# Minibinder variants against a bacterial HEPN domain-containing protein

The binder covers a mostly helical surface of a bacterial HEPN domain-containing protein, where a small hydrophobic patch lies among polar and largely basic side chains. All structures and effects here are computed predictions, and none has been confirmed by experiment.

Target sequence: MALDKLDNLVRINKLKFEPPDQKEFDGMVASAKRSLQDALVEGISEEGRFSLAYGAAHAIALAALRWHGYRSDSRYLVFQCLEQTTGLDKVKWRVLDKCHHARNLAEYEGHLEVSAQLLKELIDITNELVKLVESLGPIKE

Starting binder, 76 residues: GREEVERQAVILYDEIQIVFALRGLLLPREGIKNYIEENIDEVVRMLREDGALEGLGINTDEQAKEVLREVVRQLN

A model of the two together, with the target as the first chain:
Amino acid sequence: MALDKLDNLVRINKLKFEPPDQKEFDGMVASAKRSLQDALVEGISEEGRFSLAYGAAHAIALAALRWHGYRSDSRYLVFQCLEQTTGLDKVKWRVLDKCHHARNLAEYEGHLEVSAQLLKELIDITNELVKLVESLGPIKE
Amino acid sequence: GREEVERQAVILYDEIQIVFALRGLLLPREGIKNYIEENIDEVVRMLREDGALEGLGINTDEQAKEVLREVVRQLN
């Protein structure tokens, strides 16, 4: 099943097992939704909107990983696991892949270049992820 | 140049391990080498699908295969 693939990542030391926590999970989901809502406020810069939306995407993706009892120190790996953690269509995570690389380049060069189209796609996929993660239900013991 | 390809190969090998693991291909080093050699077109497809090639600035199948052949060489 999907968790067998995540266990493979633990075996190669890319993920760690860590028990989930319902309060932590609820907080992460709430934080992601708040950041996503803030990303939609009129008048903020494109860089600010991207930062909030990307942060929301990461937080919700990490919440899904944590829900299943895994932890990662790699932001990119958290996105790579989304098919396994949420069932997100594999083709759709390419939006997050592009955003991750754009963010890394911006940290290196000090300037973010993201198209309006990529930003819209980021917001759309993040909304989809929130729905998927909310559908996971209570953490299983 | 060749130096860039060598650097790309180091990074790509790390990504290959993750990409393979997520597809259920938990292979030792020799197994990864053999899989790449025997299935190079499929490996290119996997890496492109998972965004590993774009992240390294590898835009064509020919470039990808060049880097993958260097991965194989480094695994020898």
């Amino acid at each position: 099943m999907a968790l067998d693939k995540l266990d493979n990542l633990v075996r190669i030391n890319k993920l760690k097992f860590e028990p989930p926590d319902q309060k932590e999970f609820d907080g992460m989901v709430a934080s992601a939704k708040r950041s996503l809502q803030d990303a939609l406020v009129e008048g903020i810069s494109e860089e600010g909107r991207f930062s909030l939306a990307y942060g929301a995407a990461h937080a919700i993706a990490l919440a899904a990983l944590r829900w299943h009892g895994y932890r990662s120190d790699s932001r990119y790996l958290v996105f790579q696991c989304l098919e396994q953690t949420t069932g997100l269509d594999k083709v759709k995570w390419r939006v997050l892949d592009k955003c991750h690389h754009a963010r890394n380049l911006a940290e290196y060069e000090g300037h973010l270049e993201v198209s309006a189209q990529l930003l819209k796609e980021l917001i759309d996929i993040t909304n989809e992820l929130v729905k998927l993660v909310e559908s996971l239900g209570p953490i299983k013991e | 140049g060749r130096e860039e390809v060598e650097r790309q190969a180091v990074i790509l090998y790390d990504e290959i391990q993750i990409v393979f693991a997520l597809r259920g291909l938990l292979l030792p080093r020799e197994g990864i080498k053999n899989y790449i050699e025997e299935n190079i077109d499929e490996v290119v497809r996997m890496l492109r699908e998972d965004g590993a090639l774009e992240g390294l600035g590898i835009n064509t199948d020919e470039q990808a295969k060049e880097v993958l052949r260097e991965v194989v060489r480094q695994l020898n």

On the binder's first helix, I18 rests against target L9, K14 and L77, and L22 against target L9 and Q84. Binder D14 forms a salt bridge with target K14, and the backbone of binder A21 hydrogen-bonds to target N8. The binder's third helix and the following loop face target K90, R94 and D97. This design is the initial running best.

## Candidate 1: D50S and E54K

Binder D50, in the third helix, grazes target Y76, K90 and W93. Binder E54, in the following loop, forms a salt bridge with target R94 but lies near the like-charged D97. The prediction hardly changes, and neither mutation is kept. S50 makes a backbone hydrogen bond to target Y76, while K54 finds no lasting partner. Relief of repulsion may offset the lost salt bridge.

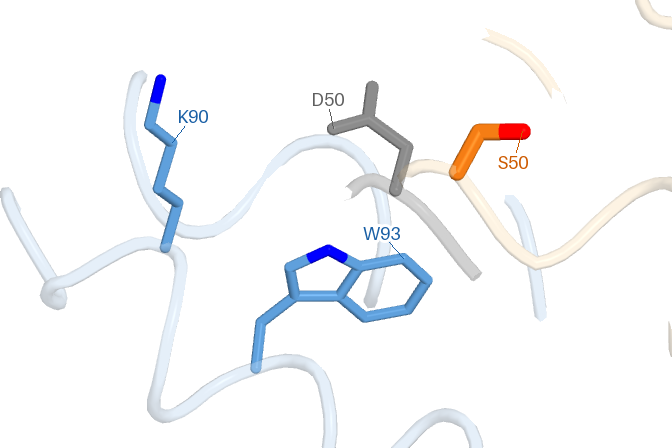
D50S beside target K90 and W93, with the old side chain gray, the new one orange and target residues blue. Dashes in these pictures mark polar contacts in a single prediction; only those that persist from model to model count as bonds in the text.

## Candidate 2: Q17H and L26T

Binder Q17, in the first helix, brushes target I12, and loop residue L26 lies against target N8 and R11. The pair is a predicted loss. The model cannot place this binder reliably, so contacts cannot show which mutation is responsible.

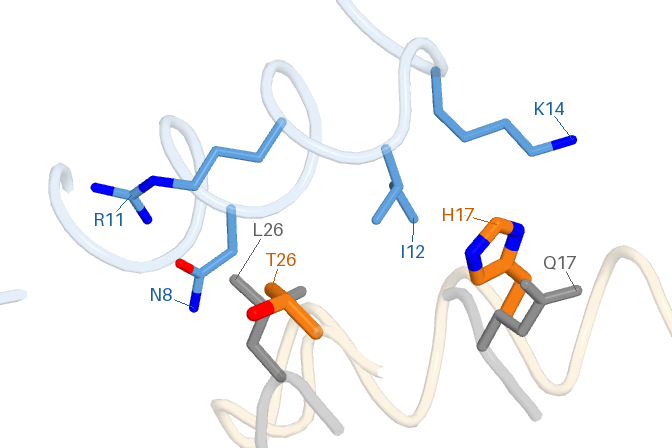
L26T and Q17H with target N8, R11, I12 and K14.

## Candidate 3: Q17D

Binder Q17, in light contact with target I12, now changes alone. By the model, the candidate is less likely to bind. No dependable bound structure emerges. Aspartate is a poorer helix former than glutamine and might unsettle the first helix.

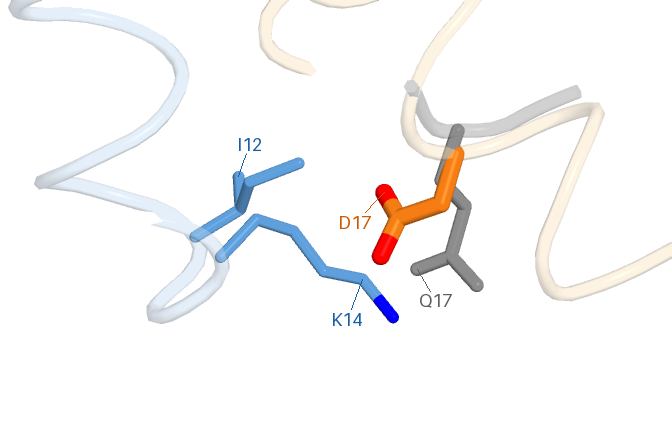
Q17D near target I12 and K14.

## Candidate 4: L22V

Valine replaces binder L22, which sits against target L9 and Q84. A predicted loss follows, and the binder's placement becomes uncertain. The shorter, beta-branched side chain plausibly falls short of the hydrophobic patch and suits the helix less well.

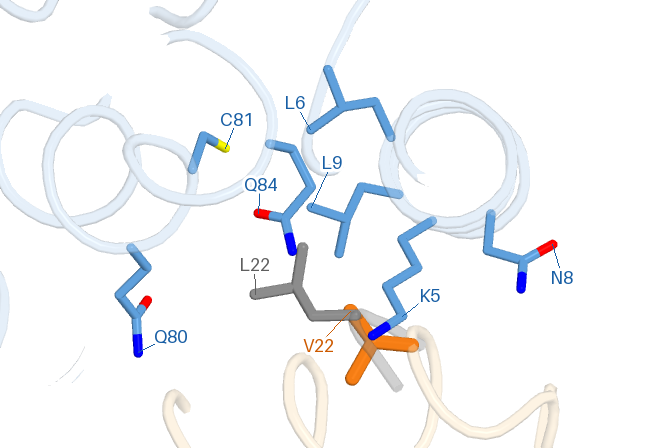
L22V among target K5, L6, N8, L9, Q80, C81 and Q84.

## Candidate 5: R23Y and E54N

Binder R23, in the first helix, holds its positive charge near target K90, while binder E54 pairs with target R94. The candidate comes out level with the running best and is set aside. Y23 only skims target K5 and K90, N54 has no stable contact, and binder D50 gains a hydrogen bond to target Q80. Removing both attractive and repulsive charges may roughly cancel.

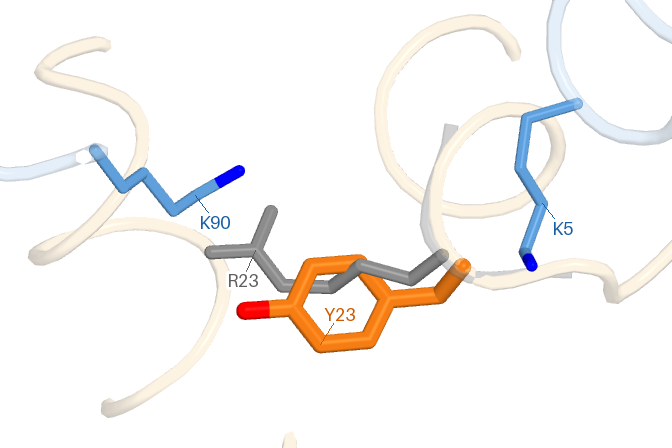
R23Y beside target K5 and K90.

## Candidate 6: L22M and R23Y

Binder L22 touches target L9 and Q84, and its neighbor R23 lies near target K90. Changing both makes no appreciable predicted difference, so the running best stands. M22 lies against target K5 and L9, while Y23 does not settle on the target. Methionine seems long and nonpolar enough to stand in for leucine.

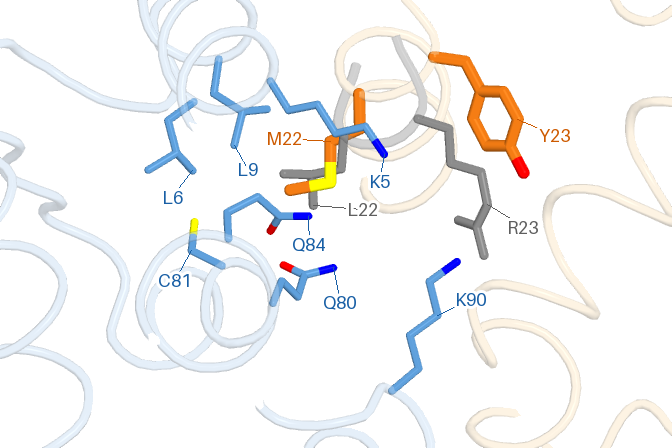
L22M and R23Y with target K5, L6, L9, Q80, C81, Q84 and K90.

## Candidate 7: A52V and E54D

In the loop after the third helix, binder A52 has no regular partner, and E54 sits between target R94 and D97. The outcome is essentially unchanged, and neither mutation is retained. V52 also stays clear of the target, and D54 merely brushes target D97. The salt bridge to target R94 appears dispensable here.

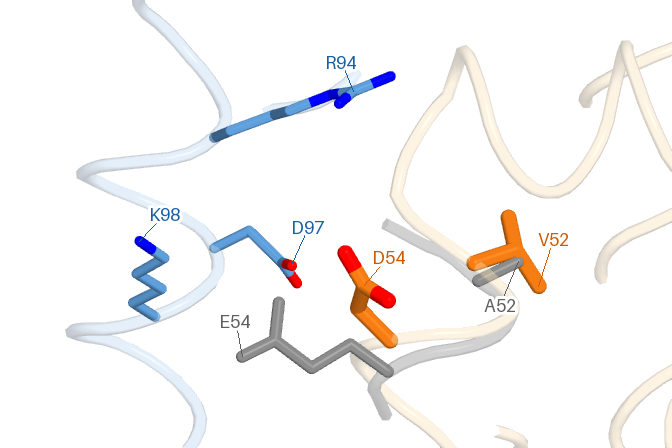
E54D and A52V near target R94, D97 and K98.

## Candidate 8: E15R and E54D

Binder E15, in the first helix, hydrogen-bonds to target Q80, and binder E54 pairs with target R94. This combination is a predicted gain and becomes the running best.

R15 lies against target Y76. D54 keeps the salt bridge, remains near target D97 and meets target H101. Binder Q17 now rests on target K14, and binder D50 makes a backbone hydrogen bond to target Q80. Arginine's flat, charged end suits an aromatic ring and may help, but neither mutation is tested alone.

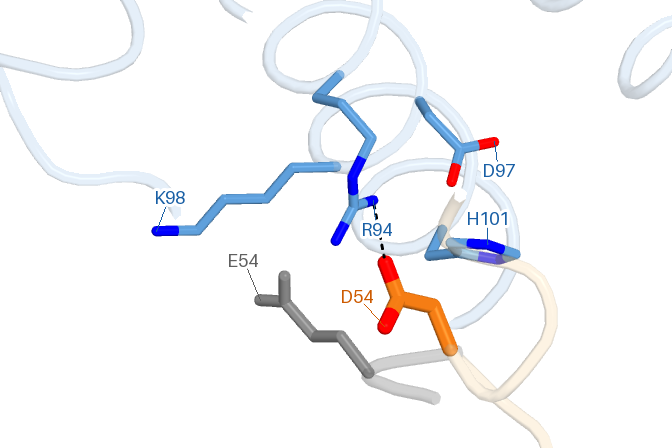
E54D with target R94, D97, K98 and H101.

## Candidate 9: Q17W and D50L

Binder Q17 rests on target K14, while binder D50 bonds to target Q80 and forms a salt bridge with K90. Replacing both brings a large predicted loss. The model finds no convincing complex. Crowding by tryptophan, the missing negative charge, or both could be responsible.

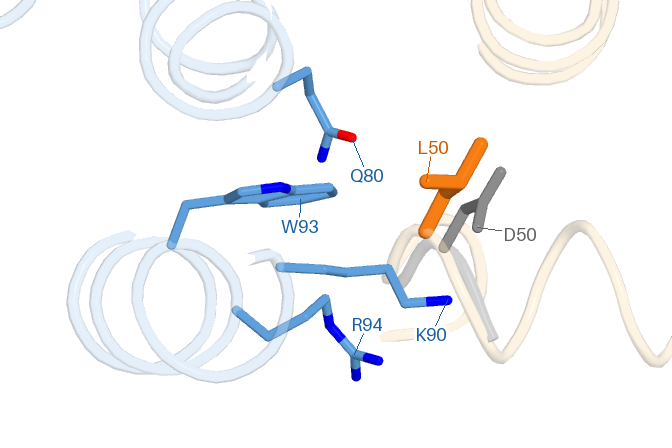
D50L among target Q80, K90, W93 and R94.

## Candidate 10: Q17E and E49Y

Binder Q17 contacts target K14, and E49, in the third helix, makes a backbone hydrogen bond to target R94. The model rates this candidate less likely to bind. Yet E17 adds a salt bridge with target K14, and Y49 keeps the backbone bond while leaning on target K90. These contacts do not explain the loss.

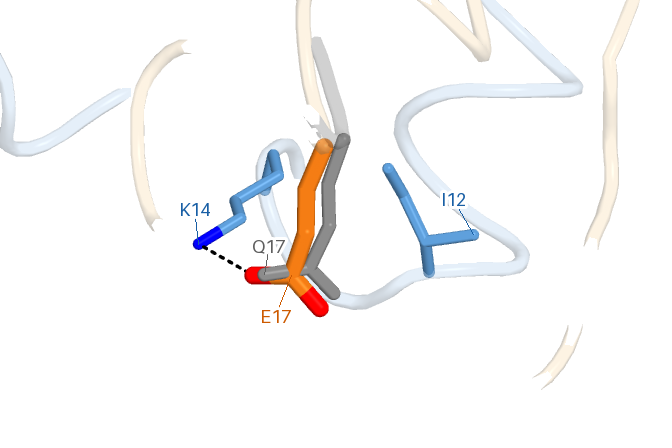
Q17E beside target I12 and K14.

## Candidate 11: D14E and L22N

Binder D14 pairs with target K14, and L22 now lies against target L9 and Q80. The result is a predicted loss. E14 preserves the salt bridge, but N22 only grazes target K5 and L9, and binder R48 and D50 lose their backbone bonds to the target. A polar residue at the hydrophobic patch is a plausible cause, although D14E may contribute.

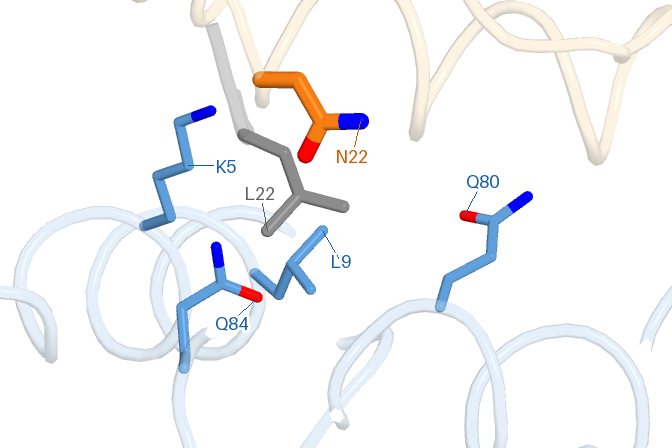
L22N with target K5, L9, Q80 and Q84.

## Candidate 12: Q17M and V19W

In the first helix, binder Q17 touches target K14, while V19 has no consistent contact. Predicted binding holds steady, and the running best stays. M17 lightly touches target I12 and K14, and W19 remains unengaged. Position 19 probably accepts bulk because it lies outside the interface.

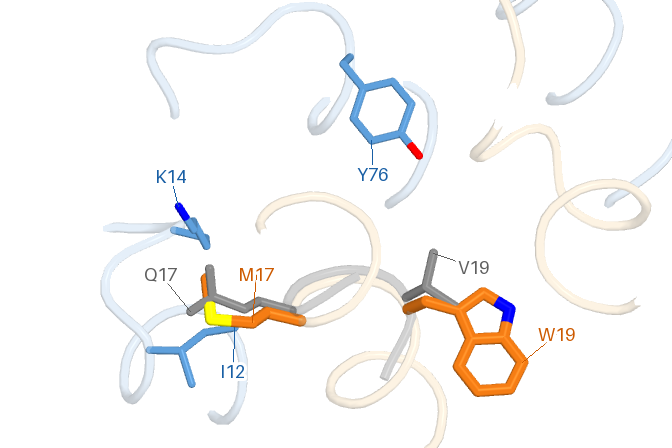
Q17M and V19W with target I12, K14 and Y76.

## Candidate 13: G51W

Binder G51, just past the third helix, makes glancing contact with target Y76, R94, D97 and H101. With tryptophan there, the design is less likely to bind, by the model. W51 presses against target W93 and R94, but binder R48 and E49 both lose their backbone bonds to R94. The large ring may push the helix end out of position.

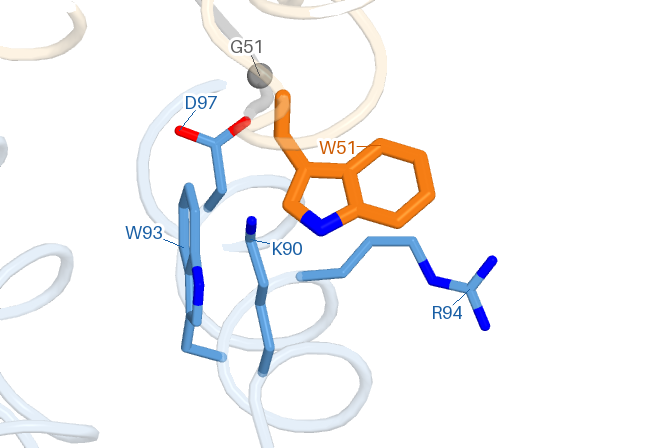
G51W among target K90, W93, R94 and D97.

## Candidate 14: R23D and A52Y

Binder R23 is close to target K90, and A52 now skims target Y76. Together the mutations give a predicted loss. D23 finds no partner despite its reversed charge. Y52 lies against target Q80 and W93, while the backbone bonds from binder R48 and D50 disappear. Bulk in this loop may again disturb the helix end, though R23D could also matter.

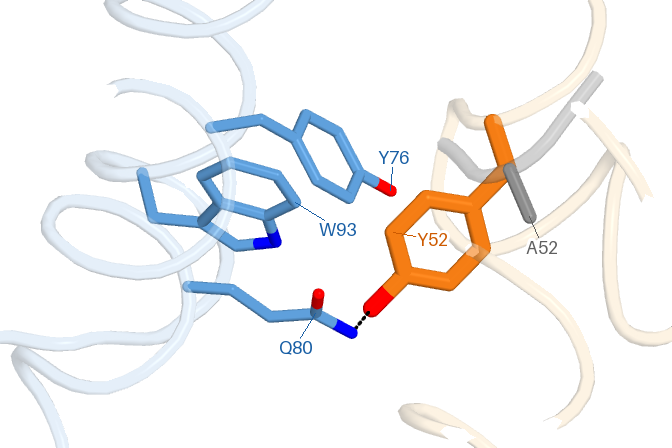
A52Y with target Y76, Q80 and W93.

## Candidate 15: L26V and D50E

Binder L26 rests on target N8, and binder D50 engages target Q80 and K90. The model sees little difference, and the pair is not carried forward. V26 still meets target N8, and E50 keeps the salt bridge with target K90 without the bond to Q80. Both conservative swaps appear to preserve the chemistry that matters.

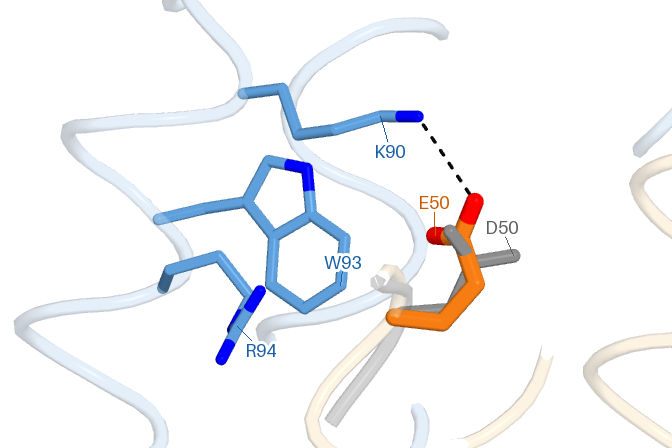
D50E beside target K90, W93 and R94.

## Candidate 16: L26H and D50E

Binder L26, on target N8, now becomes histidine, while D50, paired with target K90, again becomes glutamate. The candidate is far less likely to bind, by the model, and has no reliable placement. It differs from candidate 15 only at position 26, which implicates histidine in this background. A polar ring may fit poorly where an aliphatic side chain serves.

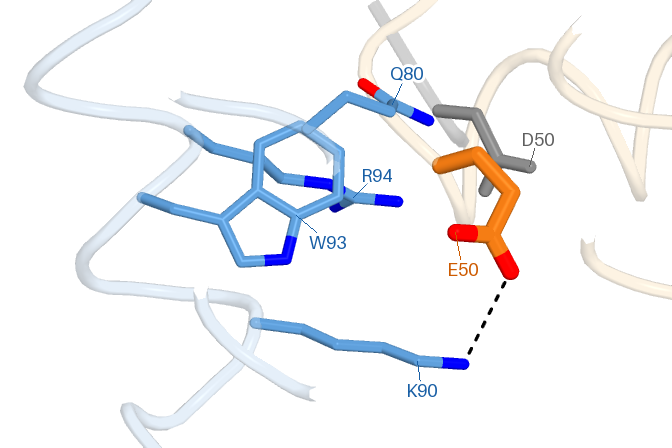
D50E with target Q80, K90, W93 and R94.

## Candidate 17: G24N

Binder G24, in the loop after the first helix, makes faint contact with target K5. Asparagine yields a predicted gain and joins E15R and E54D in the running best. N24 lies against target K5 and hydrogen-bonds to target N8, and binder L26 regains contact with target R11. The amide likely helps by supplying a polar side-chain contact that glycine cannot.

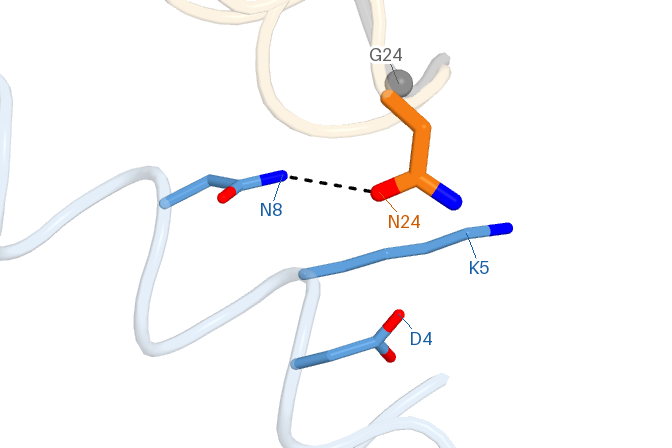
G24N near target D4, K5 and N8.

## Candidate 18: E49D and D54E

Binder E49 makes a backbone hydrogen bond to target R94, and binder D54 forms a salt bridge with the same arginine. Exchanging the acids makes the design more likely to bind, by the model, and both mutations are kept.

D49 makes backbone bonds to target K90 and R94. E54, the starting residue restored, lies on target H101 without the salt bridge. Binder I18 gains contact with target Y76, while L26 loses target R11. The helix end may seat better, but the two mutations' effects cannot be separated.

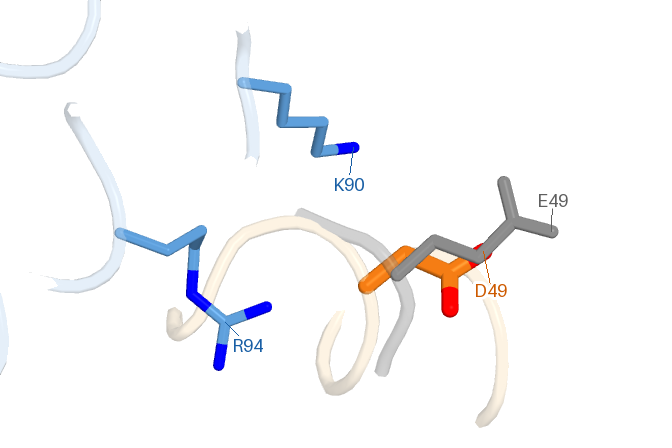
E49D beside target K90 and R94.

## The design with E15R, G24N and E49D

Candidate 18 is the best overall, with a large predicted gain over the start and a confidently modelled interface.

Final sequence: GREEVERQAVILYDRIQIVFALRNLLLPREGIKNYIEENIDEVVRMLRDDGALEGLGINTDEQAKEVLREVVRQLN

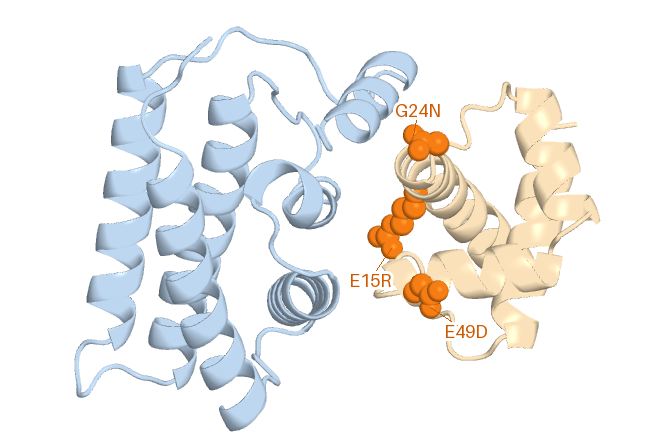
The final complex, with the target pale blue, the binder pale orange and the side chains changed by E15R, G24N and E49D as orange spheres.

## What this target wants from a binder

The predictions favor a hydrophobic center on the first helix. Binder I18 covers target L9, K14, Y76 and L77, and position 22 suits a long nonpolar side chain, leucine or apparently methionine, that reaches target L9. Around this center, the best design places an acid at 14 and glutamine at 17 against target K14, and arginine at 15 against target Y76. In the next loop, target N8 is best met by asparagine at 24 and an aliphatic residue at 26.

At the third helix, the favored arrangement keeps backbone hydrogen bonds from binder 48 and 49 to target R94, with aspartate at 49 and an acid at 50 facing target K90. Binder positions 19, 23 and 54 look more permissive.

The predictions disfavor valine at 22, aspartate at 17, histidine at 26 and tryptophan in place of G51. Asparagine at 22, leucine at 50, tyrosine at 52, and glutamate or a ring at 17 are also suspect, though each appears only alongside another mutation. Added side-chain contacts do not ensure a predicted gain, especially when they come at the expense of backbone hydrogen bonds.